Redesigning a nanobody against a DUF1795 protein

The target is a DUF1795 domain-containing protein from Methylobacterium.

Target sequence: MPMSRSSRGGLPILVTGMLLCGPASAGSPVQHYSNDRFGFSVDLPAELIAEPPPDNGDGQAFHAPDNTLRVTVSGLNNALDQTLTDFIASDRARCRHQPPDYLLERPDRIVFSCMTADGILYQKTIRSGRGTDTAFVSLRIRYPASEKARWQAAVVTASNTFRILASARER

Starting nanobody, numbered sequentially along the chain: QLQLVESGGGLVQAGGSMRLSCAASGFTWFEVMGWHRQAPGKQRELVAKITDDGSKLDDSVKGRFTISRDNTKNTVYLQMNSLKVEDTAVYYCAAVSKGGGISRNYWGQGTQVTVSS

The predicted pose of the binder on its target:
């Protein structure tokens, strides 16, 4: 996170408060994706093109018209009783350096970002459910490092809006 | 299309041994492979799983079953020793793949294991 802008007694140099409309992306068009099978949702740039849906409805892939951003959202029933750390291990192993450039670990979710052979990967994976009825939902975003400034707001919006819906947590 | 194919099931006497195999077609790498079983009238249960970091077995089969993997053949094995009548079930191979950025469970067709007293 190159923008650690904590000044004494203040917020990051970004805006305070409250931009009434919230972040600048509030005026940017988004499309809403909702997955009824796994009970999650996310907001993505409206310009992204949905790819042909997968056979079983487990998620959706999207790409920018110029292919400089690829997004995949998906859910998976935890049939092999993996931990969250074990589940993401292969994704994390794609990072050219360990540990990833960004890593947040919580009991029910992991977020990381790193450089891979194919550009920057940003991933958020959330575990839902209890015991043998757990599932994982994942947001994976990939883009060239040269496009980071262009896509950074979209990545933040997607990450902040990627969530498990309340009805899915109680199922 | 990616498929999991089980083999090695059949009839065996209690106290005997049997080895199940599950071969994955294609070249997709699986992060984890394992075995479930479903006895008549029971719910399907996880018996064993294996990753690059090791294996884990259900308590009911520890010391009797071993899971192993041959990455060059993309095949997982379940070695079942000291079989008991209560091990009678259909055994299903399962695997997780993240091909194409979407995580998927794969299931085999199942193979019957019958342990006679």
């Amino acid at each position: 996170m190159p923008m650690s802008r904590s000044s004494r007694g203040g917020l990051p140099i970004l805006v305070t408060g409250m931009l009434l409309c919230g972040p600048a992306s509030a005026g940017s068009p988004v499309q809403h994706y909702s997955n009824d099978r796994f009970g999650f949702s996310v907001d993505l740039p409206a310009e992204l093109i949905a790819e042909p849906p997968p056979d079983n409805g487990d998620g959706q892939a999207f790409h920018a018209p110029d292919n400089t951003l690829r997004v995949t959202v998906s859910g998976l029933n935890n049939a092999l009783d993996q931990t969250l750390t074990d589940f993401i291990a292969s994704d994390r192993a794609r990072c050219r350096h360990q540990p990833p450039d960004y890593l947040l670990e919580r009991p029910d979710r992991i977020v990381f970002s790193c450089m891979t052979a194919d550009g920057i990967l940003y991933q958020k994976t959330i575990r839902s459910g209890r015991g043998t009825d757990t599932a994982f939902v994942s947001l994976r975003i990939r883009y060239p490092a040269s496009e980071k400034a262009r896509w950074q707001a979209a990545v933040v919006t997607a990450s902040n809006t990627f969530r498990i819906l309340a009805s899915a947590r109680e199922r | 299309q990616l498929q999991l194919v089980e083999s090695g099931g059949g009839l065996v006497q209690a106290g005997g041994s049997m080895r199940l195999s599950c071969a994955a077609s294609g070249f997709t790498w699986f992060e984890v492979m394992g075995w479930h079983r479903q006895a008549p009238g029971k719910q399907r249960e996880l018996v064993a799983k294996i990753t690059d970091d090791g294996s884990k077995l259900d308590d009911s089969v520890k010391g009797r079953f071993t899971i192993s993997r041959d990455n060059t053949k993309n095949t997982v094995y379940l070695q079942m020793n000291s079989l008991k009548v209560e091990d009678t079930a259909v055994y299903y191979c399962a695997a997780v793949s993240k091909g194409g950025g979407i995580s998927r469970n794969y299931w085999g067709q199942g193979t019957q294991v019958t342990v006679s007293s």

Every structure and binding outcome here comes from computation rather than experiment.

The first candidate makes two CDR3 changes, I102->N and N105->I, in the starting nanobody, which serves as the template. I102 rests against target P54, T72 and S74, while N105 touches target L76 and hydrogen-bonds to the N77 backbone. The modelled interface deteriorates sharply. N102 bonds to target S74 but leaves P54, and I105 touches L76 and A79 without the backbone bond. Either loss could be responsible.

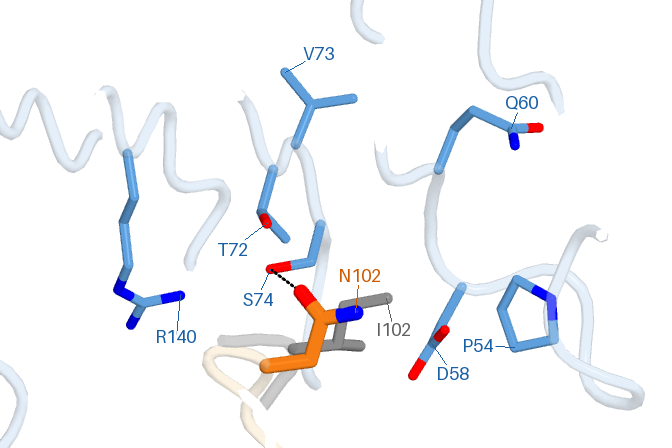
I102->N near target P54, T72 and S74, with the old side chain gray, the new one orange and target residues blue. Each close-up shows one of several predicted models, with close polar atoms joined by dashes; the text follows the consensus of the predictions, so the two can differ.

The next candidate combines K49->Y and K98->Y. In CDR2, K49 hydrogen-bonds to the target backbone at L80 and D81. In CDR3, K98 bonds to a target helix at F87 and S90 and forms a salt bridge with D91. A large deterioration follows, and the nanobody cannot be placed reliably. Tyrosine probably cannot reproduce the bonds of a flexible, charged lysine.

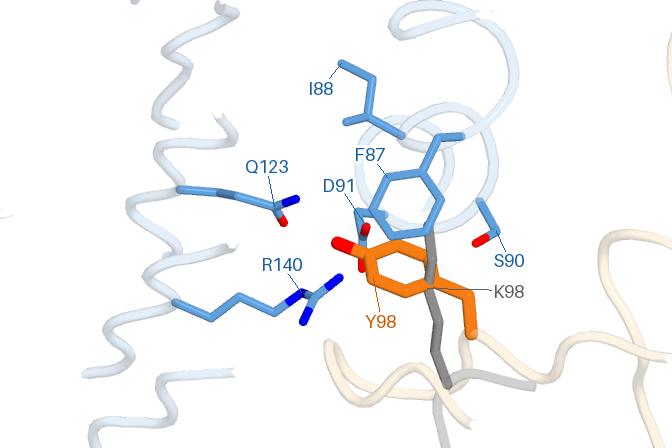
K98->Y, overlaid on the template's pose, near target F87, S90 and D91.

K98->V comes with S103->V, which replaces a serine touching target L76 and F87 and hydrogen-bonding to R140. Again the modelled interface deteriorates greatly. No dependable pose emerges, perhaps because valine side chains offer none of the original polar bonds.

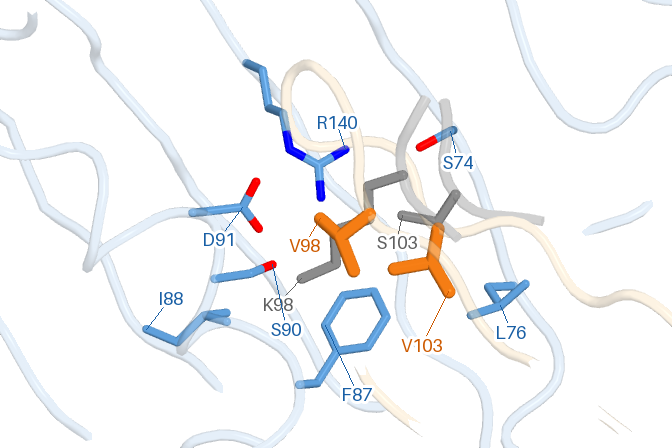
S103->V and K98->V, overlaid on the template's pose, near target F87, D91 and R140.

G34->D and N105->D alter a CDR1 glycine grazing target L80 and the asparagine beside target L76 and N77. The result is a severe deterioration, with the binding position uncertain. Burying negative charges beside leucines may be costly.

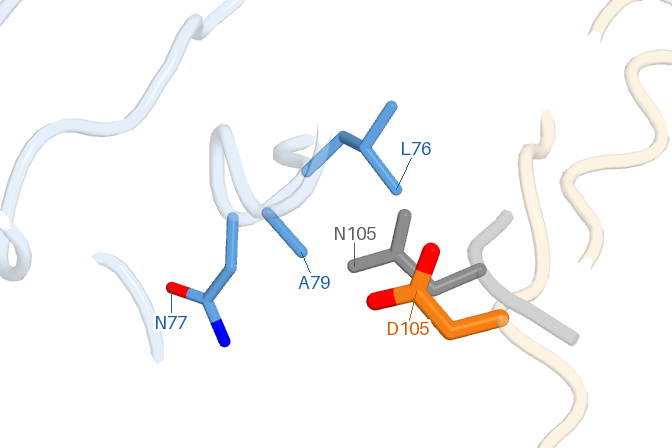
N105->D beside target L76, N77 and A79.

In CDR3, G100->D and R104->N replace residues that only brush the target, at T72 and at P54 and L76 respectively. The modelled interface is essentially unchanged, so the template stays. The D100 backbone bonds to target R70 and N104 to target N56, apparently for little net gain.

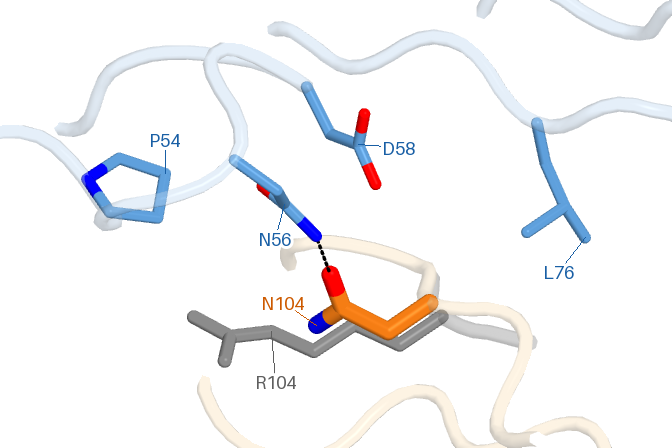
R104->N near target P54, N56 and D58.

Another candidate pairs I102->F, against target P54, T72 and S74, with R104->H at the lightly engaged arginine. The modelled interface improves, and this becomes the template. F102 keeps those contacts and adds target G59, Q60 and A61, H104 hydrogen-bonds to target D58, and the G100 backbone reaches target R70. The larger ring plausibly covers the strand surface better, although the two changes are not separated.

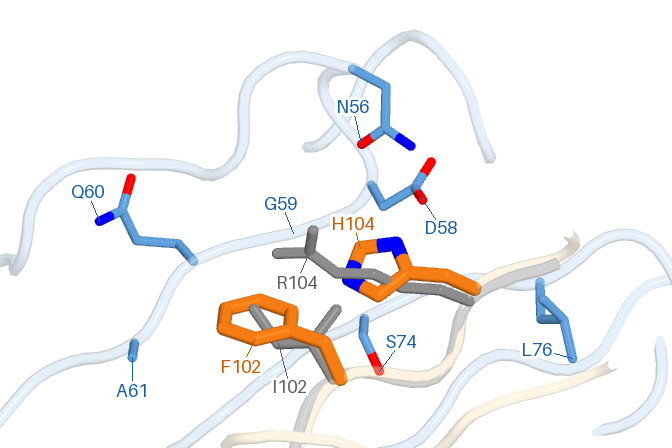
I102->F and R104->H near target D58, G59, Q60 and A61.

G100->F and N105->Y put rings at positions that bond to target R70 and N77. The modelled interface deteriorates heavily and has no trustworthy pose. Lost glycine flexibility or crowding at position 105 could explain this.

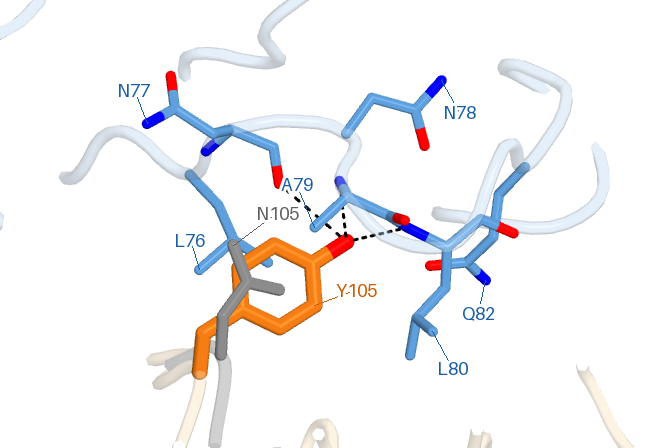
N105->Y near target L76, N77, A79 and L80.

F102->Q removes the ring from the target strands, while S103->E adds a charge beside target L76 and F87. The modelled interface deteriorates. E103 gains a hydrogen bond to target S74 and a salt bridge with R140, but Q102 holds no lasting contact. The lost packing seems to outweigh the new bonds.

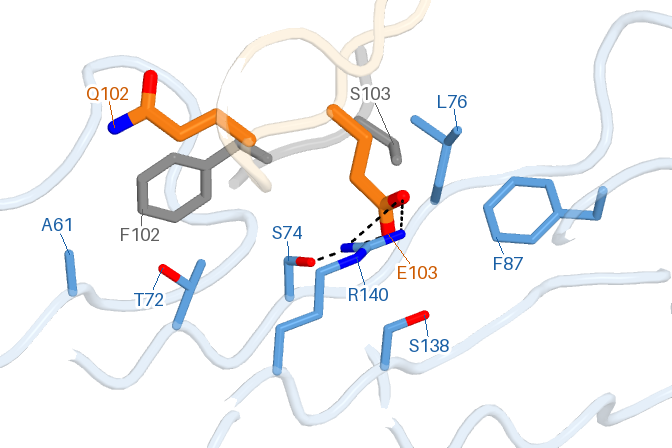
S103->E and F102->Q near target T72, S74 and R140.

Next, G34->A and V96->P change residues that graze target L80 and lie against target L76, respectively. The deterioration is large. A34 still hardly reaches L80, and P96 shifts onto it. Binder K49 and K56 gain salt bridges with target D81, but binder E31 loses target S90, and binder L46 and K49 lose their L80 contacts. Proline may distort the base of CDR3 and shift the nanobody.

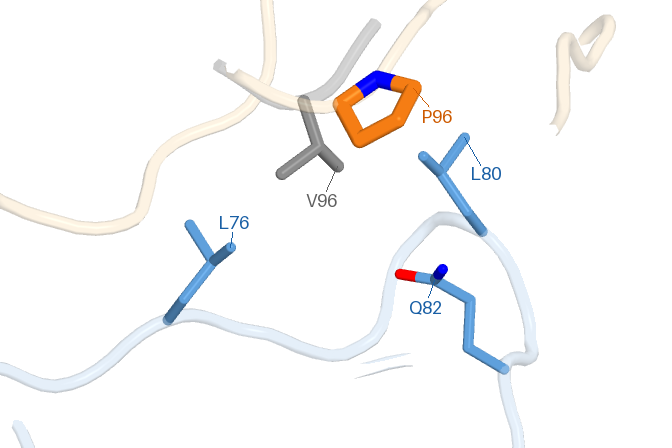
V96->P near target L76, L80 and Q82.

V32->I enlarges a CDR1 residue lying against target L80 and Q82, and K98->F replaces the lysine bonded to target F87, S90 and D91. Here the modelled interface deteriorates. I32 keeps the same partners, whereas F98 merely skims the helix, making the missing lysine bonds the likelier cause.

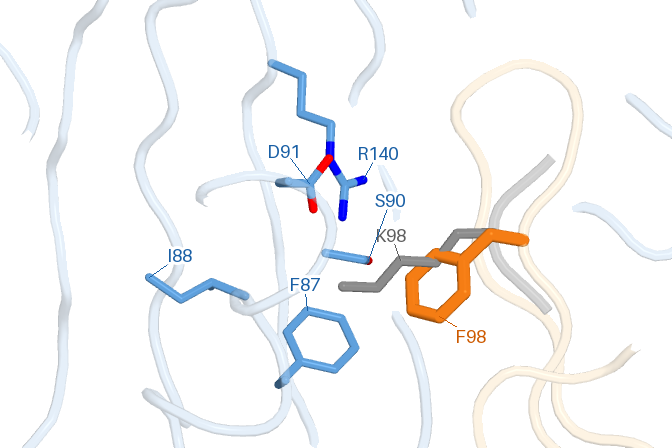
K98->F beside target F87, S90 and D91.

G101->D changes a glycine loosely touching target T72, S74 and R140, and H104->N replaces the partner of target D58. The modelled interface holds about level, and neither change is kept. D101 forms a salt bridge with target R70, while the D58 bond and several other contacts disappear. Gains and losses may cancel.

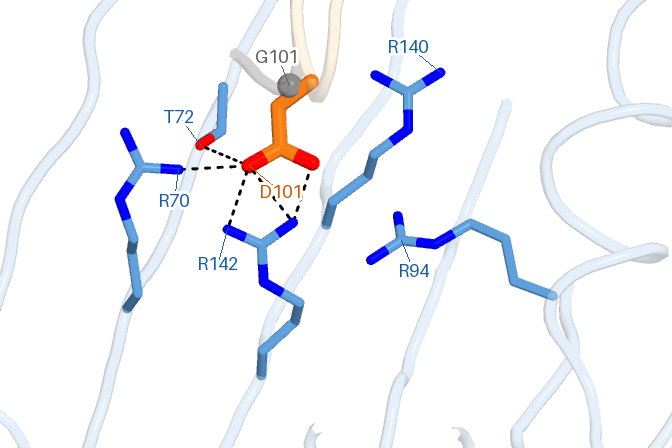
G101->D near target R70, T72 and R140.

S97->A, at a position without stable target contact, accompanies S103->R, beside target L76 and F87. The modelled interface improves, and both changes enter the template. R103 retains that packing, hydrogen-bonds to the target's F87 backbone and S90, and forms a salt bridge with D91, while binder K98 gives up F87. Arginine's reach and charge appear to suit this helix, though A97, still out of contact, could help indirectly.

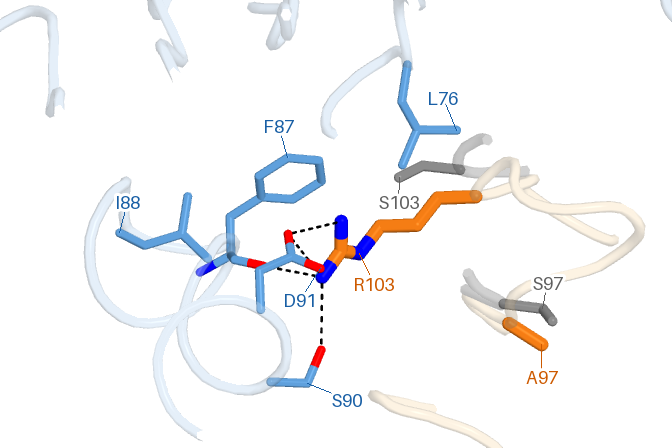
S103->R and S97->A with target L76, F87, S90 and D91.

V96->Y replaces a valine now just grazing target L76, L80 and Q82, and N105->M replaces the partner of the target's N77 backbone. The modelled interface deteriorates markedly. Both new side chains pack against the target, and Y96 takes over the N77 bond, but binder K98 loses target D91 and binder V32 loses Q82. The added bulk may displace contacts elsewhere.

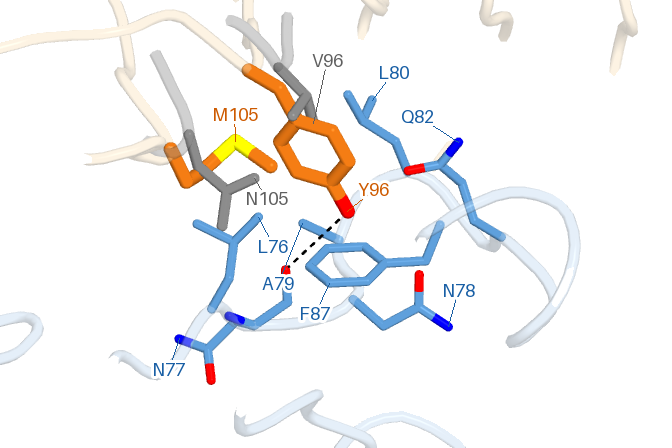
V96->Y and N105->M near target L76, N77, L80 and Q82.

K49->I and H104->W exchange residues bonded to the target's L80 and D81 backbone and to its D58 for hydrophobic ones. A steep deterioration results, leaving no credible pose. Isoleucine cannot supply the lysine's hydrogen bonds, and tryptophan may fit poorly.

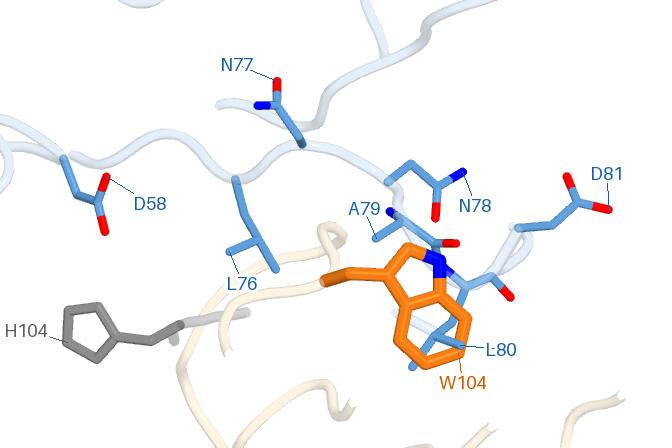
H104->W, overlaid on the template's pose, near target D58 and L76.

R103->W replaces the arginine bonded to the target helix, and N105->D puts a charge beside target L76 and N77. The modelled interface deteriorates greatly. D105 still bonds to N77, but W103 makes only glancing contacts, and binder E31 loses target S90. The missing arginine bonds are a likely cause, although aspartate may contribute.

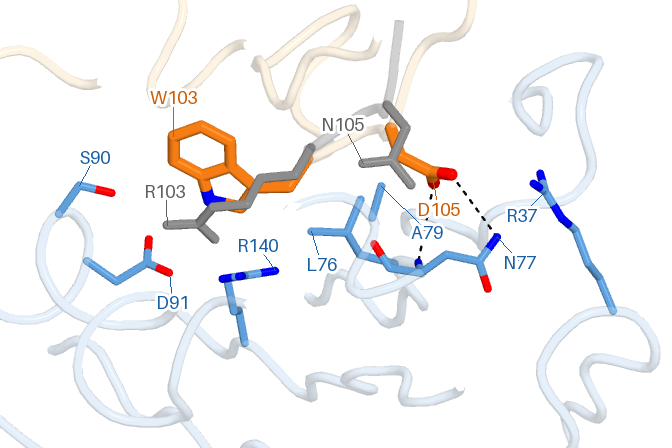
R103->W and N105->D near target L76, N77, S90 and D91.

M33->F alters a CDR1 residue scarcely touching target L80, while F102->Y adds a hydroxyl to the ring on target P54, G59, Q60, T72 and S74. The modelled interface is much the same, and the template stands. F33 remains peripheral, and Y102 trades target Q60 for a bond to the A61 backbone. Either ring seems acceptable at 102.

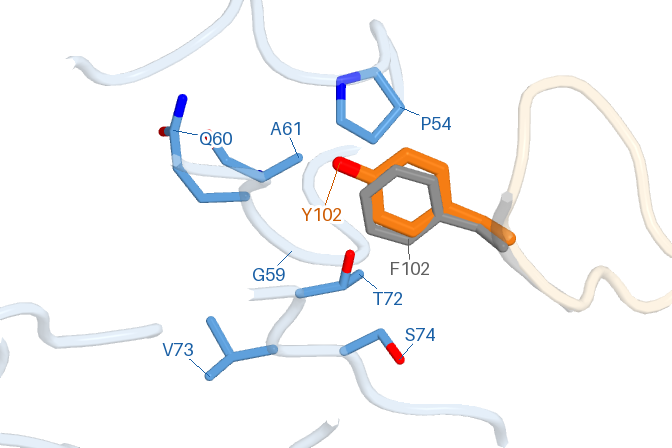
F102->Y near target P54, A61, T72 and S74.

K49->F and F102->M replace the lysine bonded to target L80 and D81 and the ring on the target strands. With this pair, the modelled interface deteriorates. M102 keeps the ring's partners and adds target A61, whereas F49 only leans on L80. This points to the lost backbone bonds without isolating them.

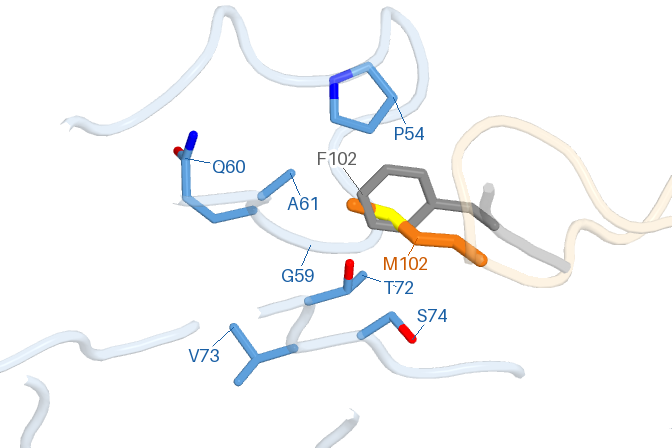
F102->M near target P54, Q60, T72 and S74.

The best design overall carries S97->A, I102->F, S103->R and R104->H. Its modelled interface is confidently predicted and improves greatly on the start.

Final sequence: QLQLVESGGGLVQAGGSMRLSCAASGFTWFEVMGWHRQAPGKQRELVAKITDDGSKLDDSVKGRFTISRDNTKNTVYLQMNSLKVEDTAVYYCAAVAKGGGFRHNYWGQGTQVTVSS

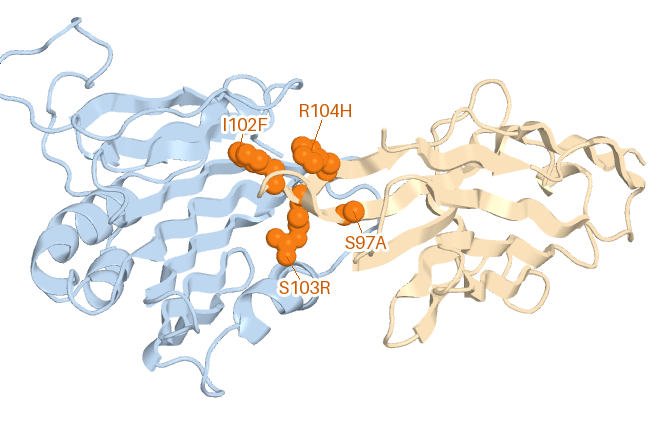
The final complex, with the target pale blue, the binder pale orange and the changed side chains as orange spheres.

Against this target, the predictions favor phenylalanine or tyrosine at binder position 102, covering target P54 and the nearby strands, and arginine at 103, reaching across target L76 and F87 to S90 and D91. They also favor keeping binder K98 for target D91, K49 for the target backbone at L80 and D81, and N105 for the target's N77 backbone. Binder V32, H36, L46, A94 and W107 surround the target loop from A79 to Q82, and binder E31 bonds to target S90. Position 104 appears more tolerant, with histidine offering a bond to target D58.

Because all changes come in pairs, these preferences are inferences. The predictions argue against replacing K49 or K98 with hydrophobic or aromatic residues, putting an amide side chain at 102, placing proline or tyrosine at 96, or substituting N105. They favor adding contacts while preserving the polar bonds that already hold the nanobody to the target's helix and loop.